User: The target is a response regulator transcription factor from Eubacteriales, possibly just one domain of it, and the binder is a 70-residue minibinder.

Target: MKAHIGIHARLGQREQGSRQEECLAFGDLKIYPKAYRVFLKDKEIALANREFELLLFLASNPNIVFSKETLFERIWGMDALGDSATVMAHVNRIREKLKDPSDDREYIQTVWGAGYRFCAE

Starting binder: SDDDDEEDTRSLINLLESYRGPEEFKPEEYQRELRRIIRLAKNGEGSVAELYERLDRLDDRVMRAAAARQ

A model of the two together, with the target as the first chain:
Amino acid sequence: MKAHIGIHARLGQREQGSRQEECLAFGDLKIYPKAYRVFLKDKEIALANREFELLLFLASNPNIVFSKETLFERIWGMDALGDSATVMAHVNRIREKLKDPSDDREYIQTVWGAGYRFCAE
Amino acid sequence: SDDDDEEDTRSLINLLESYRGPEEFKPEEYQRELRRIIRLAKNGEGSVAELYERLDRLDDRVMRAAAARQ
């Protein structure tokens, strides 16, 4: 019995990190990095590509604060035209798409004076 | 514009109406600018990108005010 579980535990990073089915899970939120898909309570949430990439970056670095400028450079690139207002717009769209009337959990938090943070808890 | 532009406007209005700041945020000064941006968004005046830039400048003022509180 435990050999089956032990195989998955030793391969847990592989099962969570498989090329086809790697998943980041935070309660009811599941993010599939390679598929560019996000589910909340098993319902797929439609995100634009840059919205997905921003969410994935924050969720991959949970509880770390990133300034709007840093996020812009990381997601749009150091040579892209645009600014931190683009980041604010994308965070807002993600927050709205992740709203659940039965659950007031905030996945992306504003840290006043510093930027944004993904709250893993 | 298309359905995406209307969704973007609605999202901006929702953000603006829920925008708060830290407790040291000065409601009168910043609330006037917020109300002005909200009015422009609801009237379809200015592009969504321009209104986000105004909100971003207001947010920077709030961030600087929060940082100066030490």
């Amino acid at each position: 019995m435990k050999a089956h579980i032990g195989i998955h535990a030793r391969l847990g990073q592989r099962e969570q990190g498989s090329r086809q089915e790697e998943c980041l899970a935070f309660g009811d939120l599941k993010i599939y990095p390679k598929a560019y898909r996000v589910f909340l309570k098993d319902k797929e949430i439609a995100l634009a590509n840059r919205e997905f990439e921003l969410l994935l970056f924050l969720a991959s670095n949970p509880n770390i604060v990133f300034s709007k400028e840093t996020l812009f450079e990381r997601i749009w690139g150091m040579d892209a035209l645009g600014d931190s207002a683009t980041v604010m717009a994308h965070v807002n769209r993600i927050r709205e798409k992740l709203k659940d009337p039965s659950d007031d959990r905030e996945y992306i938090q504003t840290v006043w004076g510093a930027g944004y943070r993904f709250c893993a808890e | 514009s298309d359905d995406d532009d209307e969704e973007d406007t609605r999202s901006l209005i929702n953000l603006l109406e829920s925008y708060r700041g830290p407790e040291e945020f000065k409601p009168e000064e910043y609330q006037r600018e917020l109300r002005r941006i909200i009015r422009l968004a609801k009237n379809g005046e200015g592009s969504v990108a321009e209104l986000y830039e105004r909100l971003d400048r207001l947010d920077d003022r709030v961030m600087r005010a929060a940082a100066a509180r030490q």

Where is the site?

Model: It takes in the target's helical residues K68, S84, A85, T86, M88, A89, N92, R93 and E96, and its loop residues D83, K99, W112 and G113. All structures and binding effects here are computed, not measured. Each trial makes replacements in the parent, the best binder so far. The first parent has no reliable pose on the target.

User: What does R20L/L55P/D59G do?

Model: It is predicted to be harmful. Position 20 is in the binder's first helix, and 55 and 59 are in its third, which proline and glycine could destabilize. Neither version docks convincingly, so contacts offer no explanation.

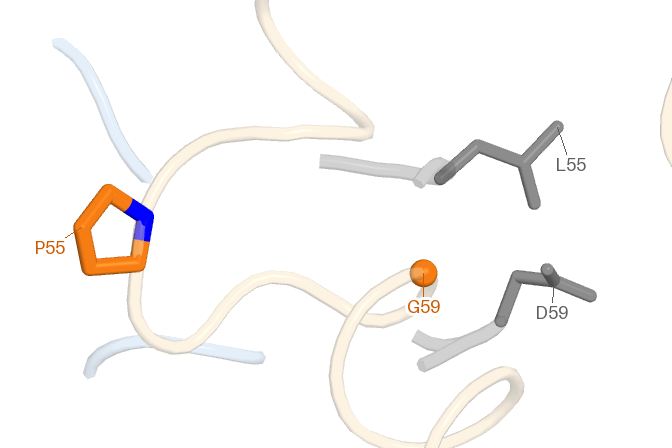
D59G and L55P, with the old binder laid onto the new pose and no target residue near enough to draw; close-ups show old side chains in gray, new ones in orange and target residues in blue. In every panel, a dashed line is a polar contact in that particular model; the discussion ignores those that don't recur across predictions.

User: And E7S/Y52G/D56E?

Model: The prediction is diminished binding, again without a dependable pose. Helix 1 loses a charge, while helix 3 loses an aromatic ring and gains a longer acid. Their effects cannot be separated.

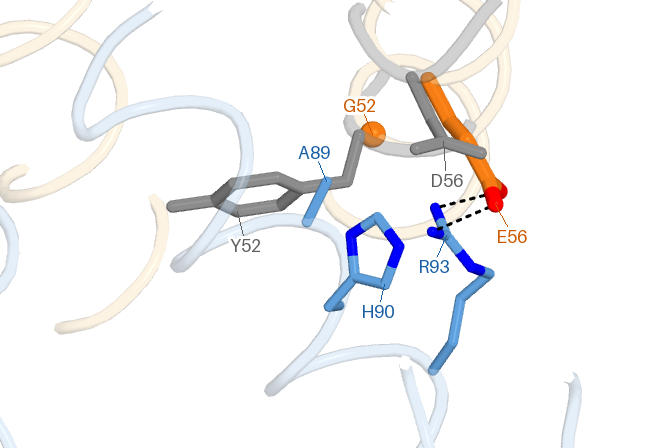
D56E and Y52G near target A89, H90 and R93, with the old binder laid onto the new pose.

User: What about S18K/G21R/D56Q?

Model: This set is predicted to be harmful too. It adds positive charge to helix 1 and removes an acid from helix 3, but the placement stays too uncertain to say why that matters.

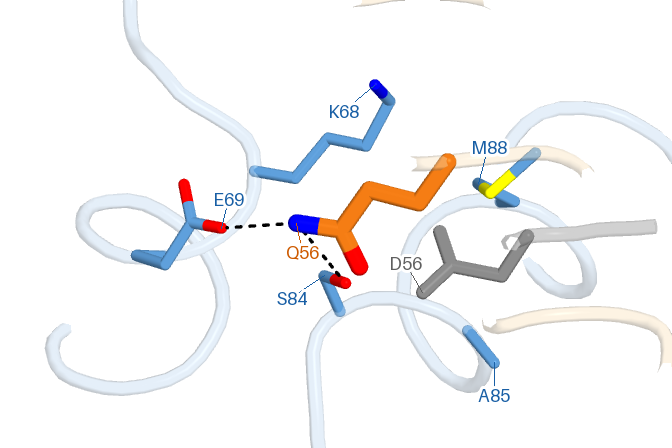
D56Q with target K68, E69, S84, A85 and M88.

User: How does Y52D fare alone?

Model: It is predicted to diminish binding. Aspartate offers less nonpolar surface than tyrosine and favors helices less. Either could hurt helix 3, though there are no trustworthy contacts to check.

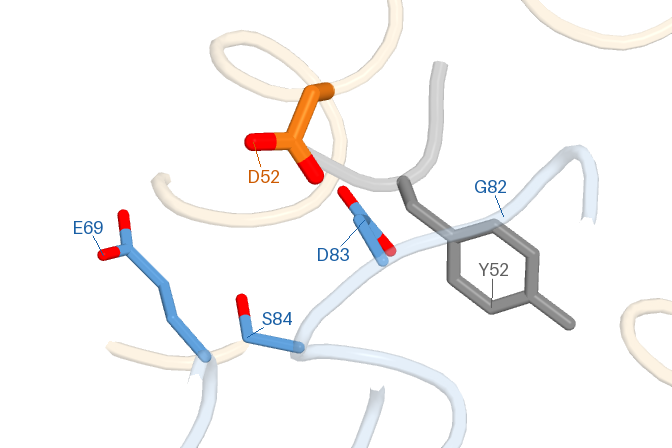
Y52D near target E69, G82, D83 and S84, with the old binder laid onto the new pose.

User: What happens with D8H/L15I/Y19W?

Model: Together they are predicted to be harmful. Helix 1 loses an acid and gains a beta-branched residue and a larger ring, and the pose remains unresolved. The starting binder is still the parent.

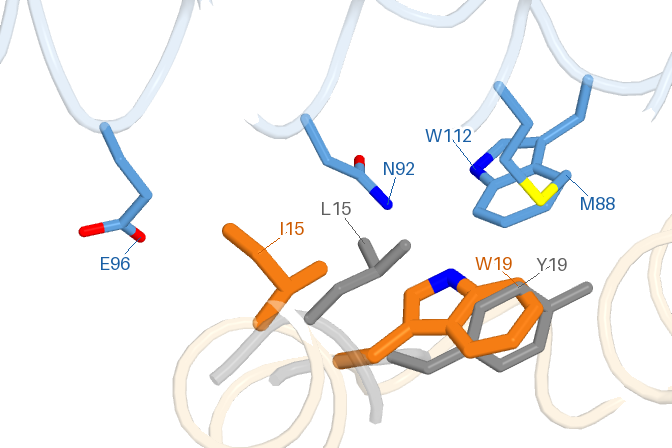
L15I and Y19W with target M88, N92, E96 and W112.

User: And D8E/N14R/A49M?

Model: This trial is predicted to boost binding greatly, and a credible pose appears. On binder helix 1, E8 forms a salt bridge with target R93, and R14 forms one with target E96, despite lying near the like-charged target K99. On helix 3, M49 packs against target A85. The longer side chains plausibly reach partners the old ones could not, but none can be credited alone. All three carry forward.

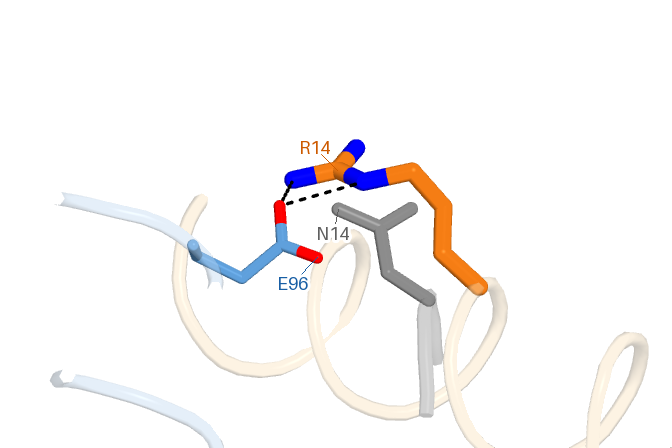
N14R with target E96.

User: What does E8Y/R20Y/D56F do to that parent?

Model: It is predicted to be very harmful, and the pose becomes unreliable. In the parent, binder E8 pairs with target R93, and binder R20 has a backbone hydrogen bond with target W112. Binder D56 pairs with target K68, hydrogen-bonds to S84 and rests against S84 and A85. Aromatic rings cannot replace those salt bridges, a likely cause, though the blame cannot be divided.

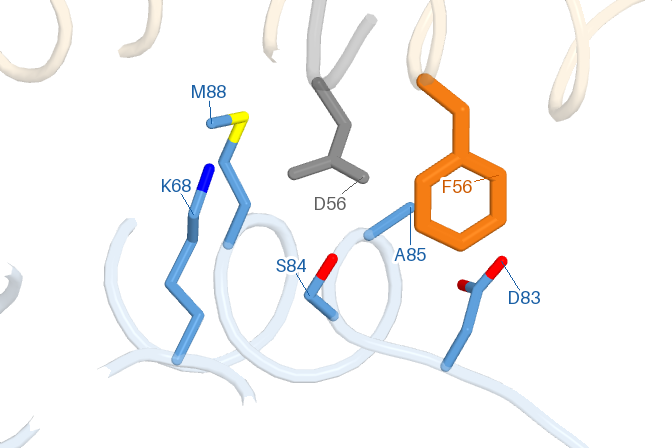
D56F with target K68, D83, S84, A85 and M88, the variant laid onto the parent's pose.

User: What about P22K, in the loop after helix 1?

Model: The replacement is predicted to be helpful. Both proline and lysine touch target W112, but now binder E24 and F25 lie against it as well. Removing the rigid proline may let the loop settle around the tryptophan. K22 is kept.

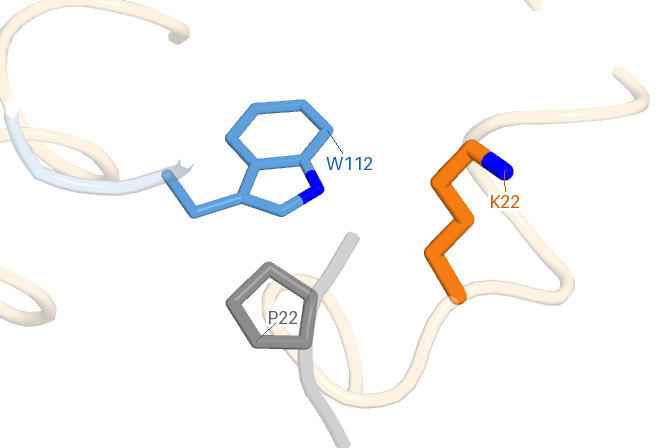
P22K with target W112, the old binder laid onto the new pose.

User: And R36E, in helix 2?

Model: A boost in binding is predicted, although neither residue makes lasting contact with the target. Elsewhere, binder D56 takes over from D59 against target M88, D59 gains a hydrogen bond to target W112, and binder Y19 leaves that ring. Binder S11's hydrogen bond with target N92 becomes a backbone one. The charge reversal presumably acts indirectly, and E36 joins the parent.

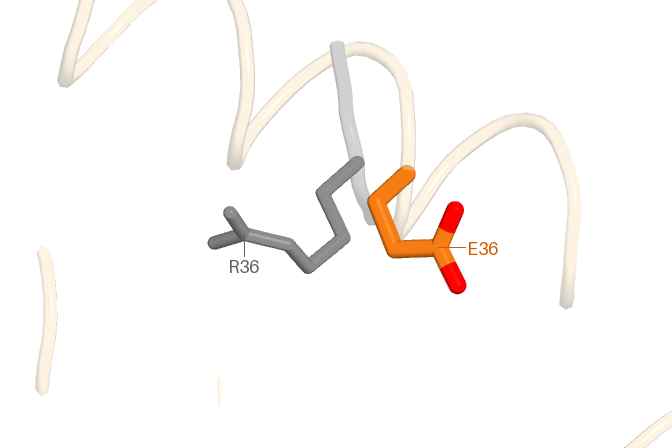
R36E, with no target residue near enough to draw.

User: How does L12F fare?

Model: It is predicted to diminish binding. Either side chain on helix 1 only grazes target N92. Binder Y19 and K22 move against target W112, but binder V62 leaves it, and the hydrogen bonds from binder D59 to W112 and from S11 to N92 disappear. The larger ring may shift how the helices sit.

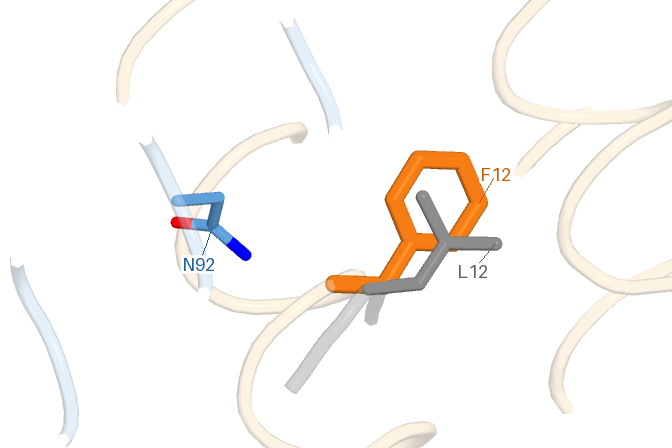
L12F with target N92.

User: What about L15F, one turn along?

Model: That is predicted to be strongly harmful. Leucine packs against target N92, whereas phenylalanine reaches both N92 and M88, and binder S11 gains a hydrogen bond to N92. The added contacts do not explain the loss; perhaps the ring crowds a space that suits leucine.

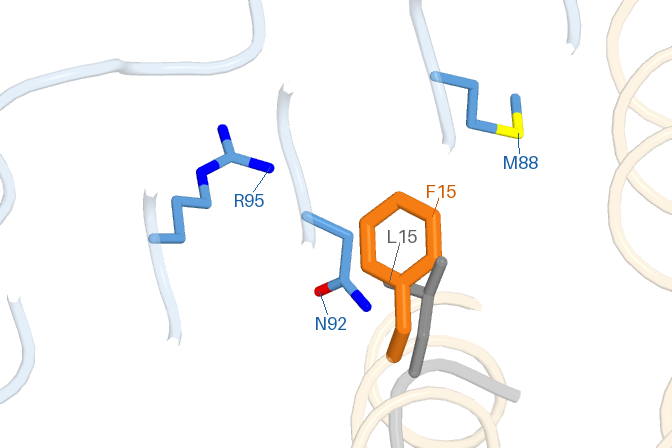
L15F with target M88, N92 and R95.

User: And Y19F?

Model: It is predicted to be harmless, leaving things about level. Both rings on helix 1 merely brush target M88, so the hydroxyl seems dispensable. The parent keeps Y19.

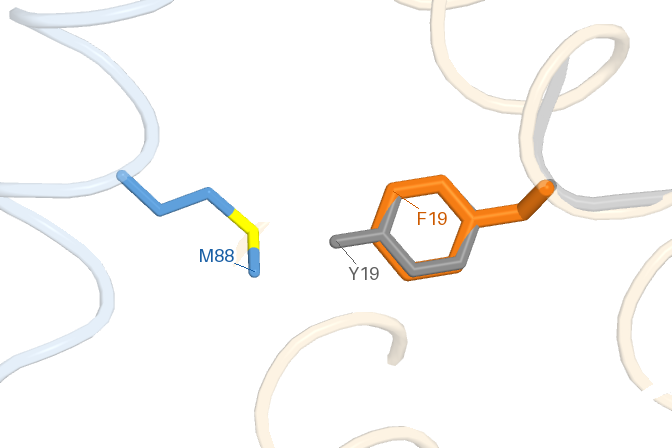
Y19F with target M88.

User: What does E53A do?

Model: Predicted binding is essentially unchanged. On helix 3, E53 packs against target A85 but sits near the negative target D83. Alanine removes that like-charge pairing and most of the packing, so the effects may cancel. E53 stays.

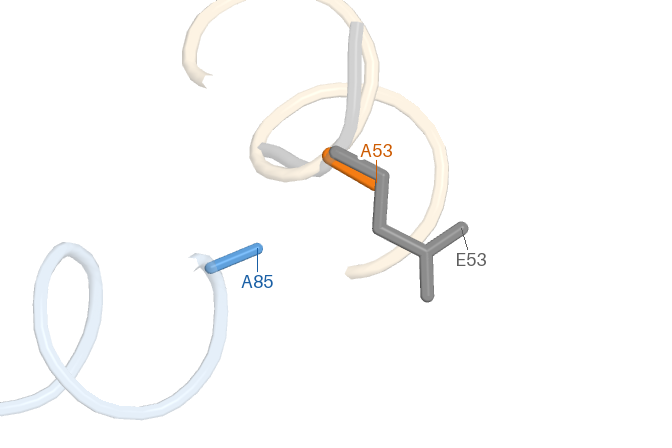
E53A with target A85.

User: What about F25Q, in the loop?

Model: Binding is predicted to diminish sharply. Phenylalanine lies against target W112, while glutamine finds no stable partner. Binder E24 and D59 also lose hold of W112, and binder D56 leaves target M88. Binder Y19 and K22 move onto the tryptophan without making up the loss, suggesting that F25's nonpolar ring anchors this region.

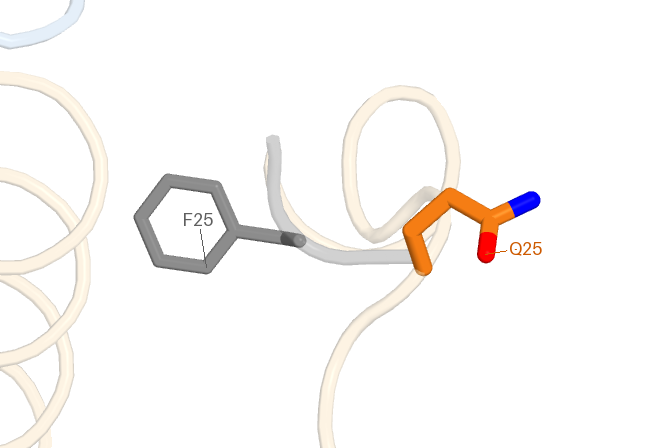
F25Q, with the old binder laid onto the new pose and no target residue near enough to draw.

User: And L55K?

Model: It is predicted to be severely harmful. Leucine on helix 3 packs against target M88, and with lysine the binder has no dependable pose. Putting a charge into this hydrophobic contact is probably costly.

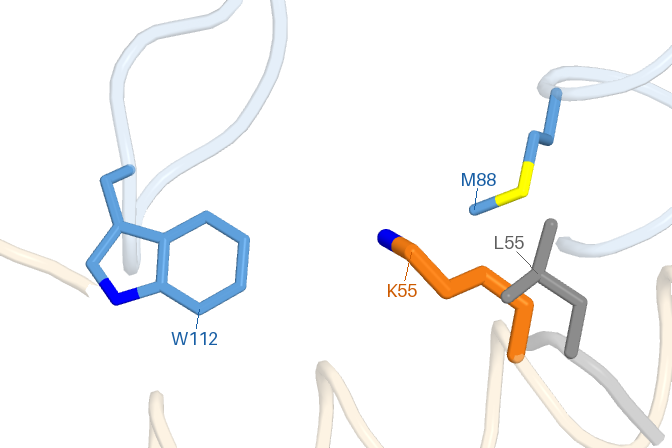
L55K with target M88 and W112.

User: What happens with M49F/Y52N/D59Y?

Model: These helix 3 replacements are predicted to diminish binding greatly, and no convincing pose survives. In the parent, M49 covers target A85 and A89, while Y52 packs against M88 and A89 and hydrogen-bonds to N92. Binder D59 pairs with target K68 and hydrogen-bonds to W112. A stiffer ring at 49, a smaller side chain at 52 or the lost charge at 59 could each contribute.

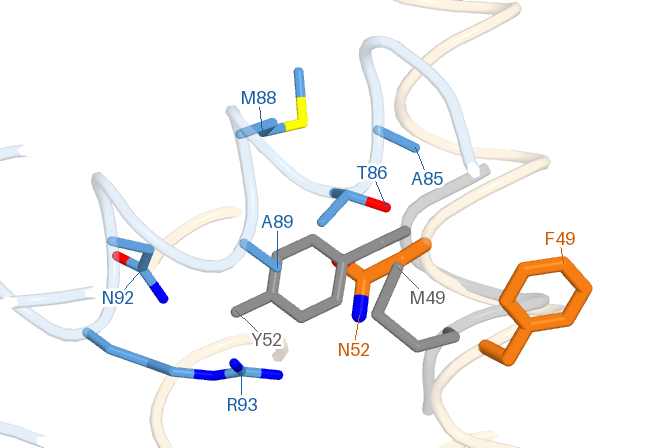
Y52N and M49F with target A85, T86, M88, A89, N92 and R93, the variant laid onto the parent's pose.

User: Which design is best overall?

Model: The one carrying D8E/N14R/P22K/R36E/A49M, which has a confidently modelled interface and is predicted to bind far better than the start.

Final binder: SDDDDEEETRSLIRLLESYRGKEEFKPEEYQRELREIIRLAKNGEGSVMELYERLDRLDDRVMRAAAARQ

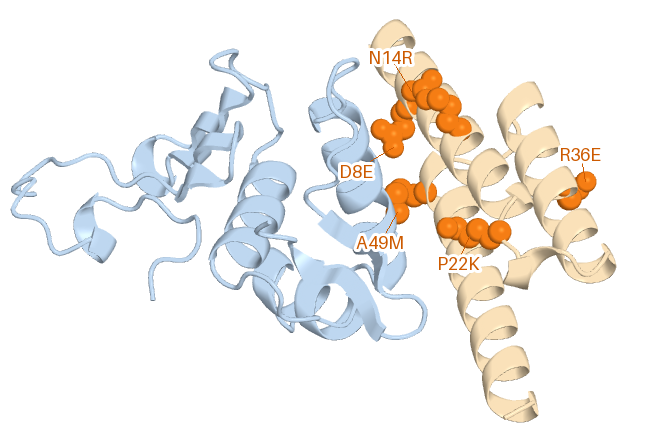
The final complex, with the target in pale blue, the binder in pale orange and side chains that differ from the start as orange spheres.

User: What does this target want from a binder?

Model: The predictions favor nonpolar packing flanked by matching charges. Binder M49, Y52 and L55 cover the target's A85, M88 and A89 patch, and binder L15 and hydrogen bonds from S11 and Y52 engage target N92. Target W112 is surrounded by binder E24, F25, V62, M63 and A66, with a flexible residue favored over proline at 22. Binder acids at 56, 59 and 60 meet target K68, E8 meets R93, and R14 meets E96. Away from the interface, glutamate is favored over arginine at 36.

Single replacements give the clearest support for an aromatic ring at 25 and leucine at 15 and 55; the salt bridges are only changed in groups. Positions 19 and 53 tolerate the modest changes tried. The predictions argue against phenylalanine at 12 or 15, a polar side chain at 25 and a charge at 55.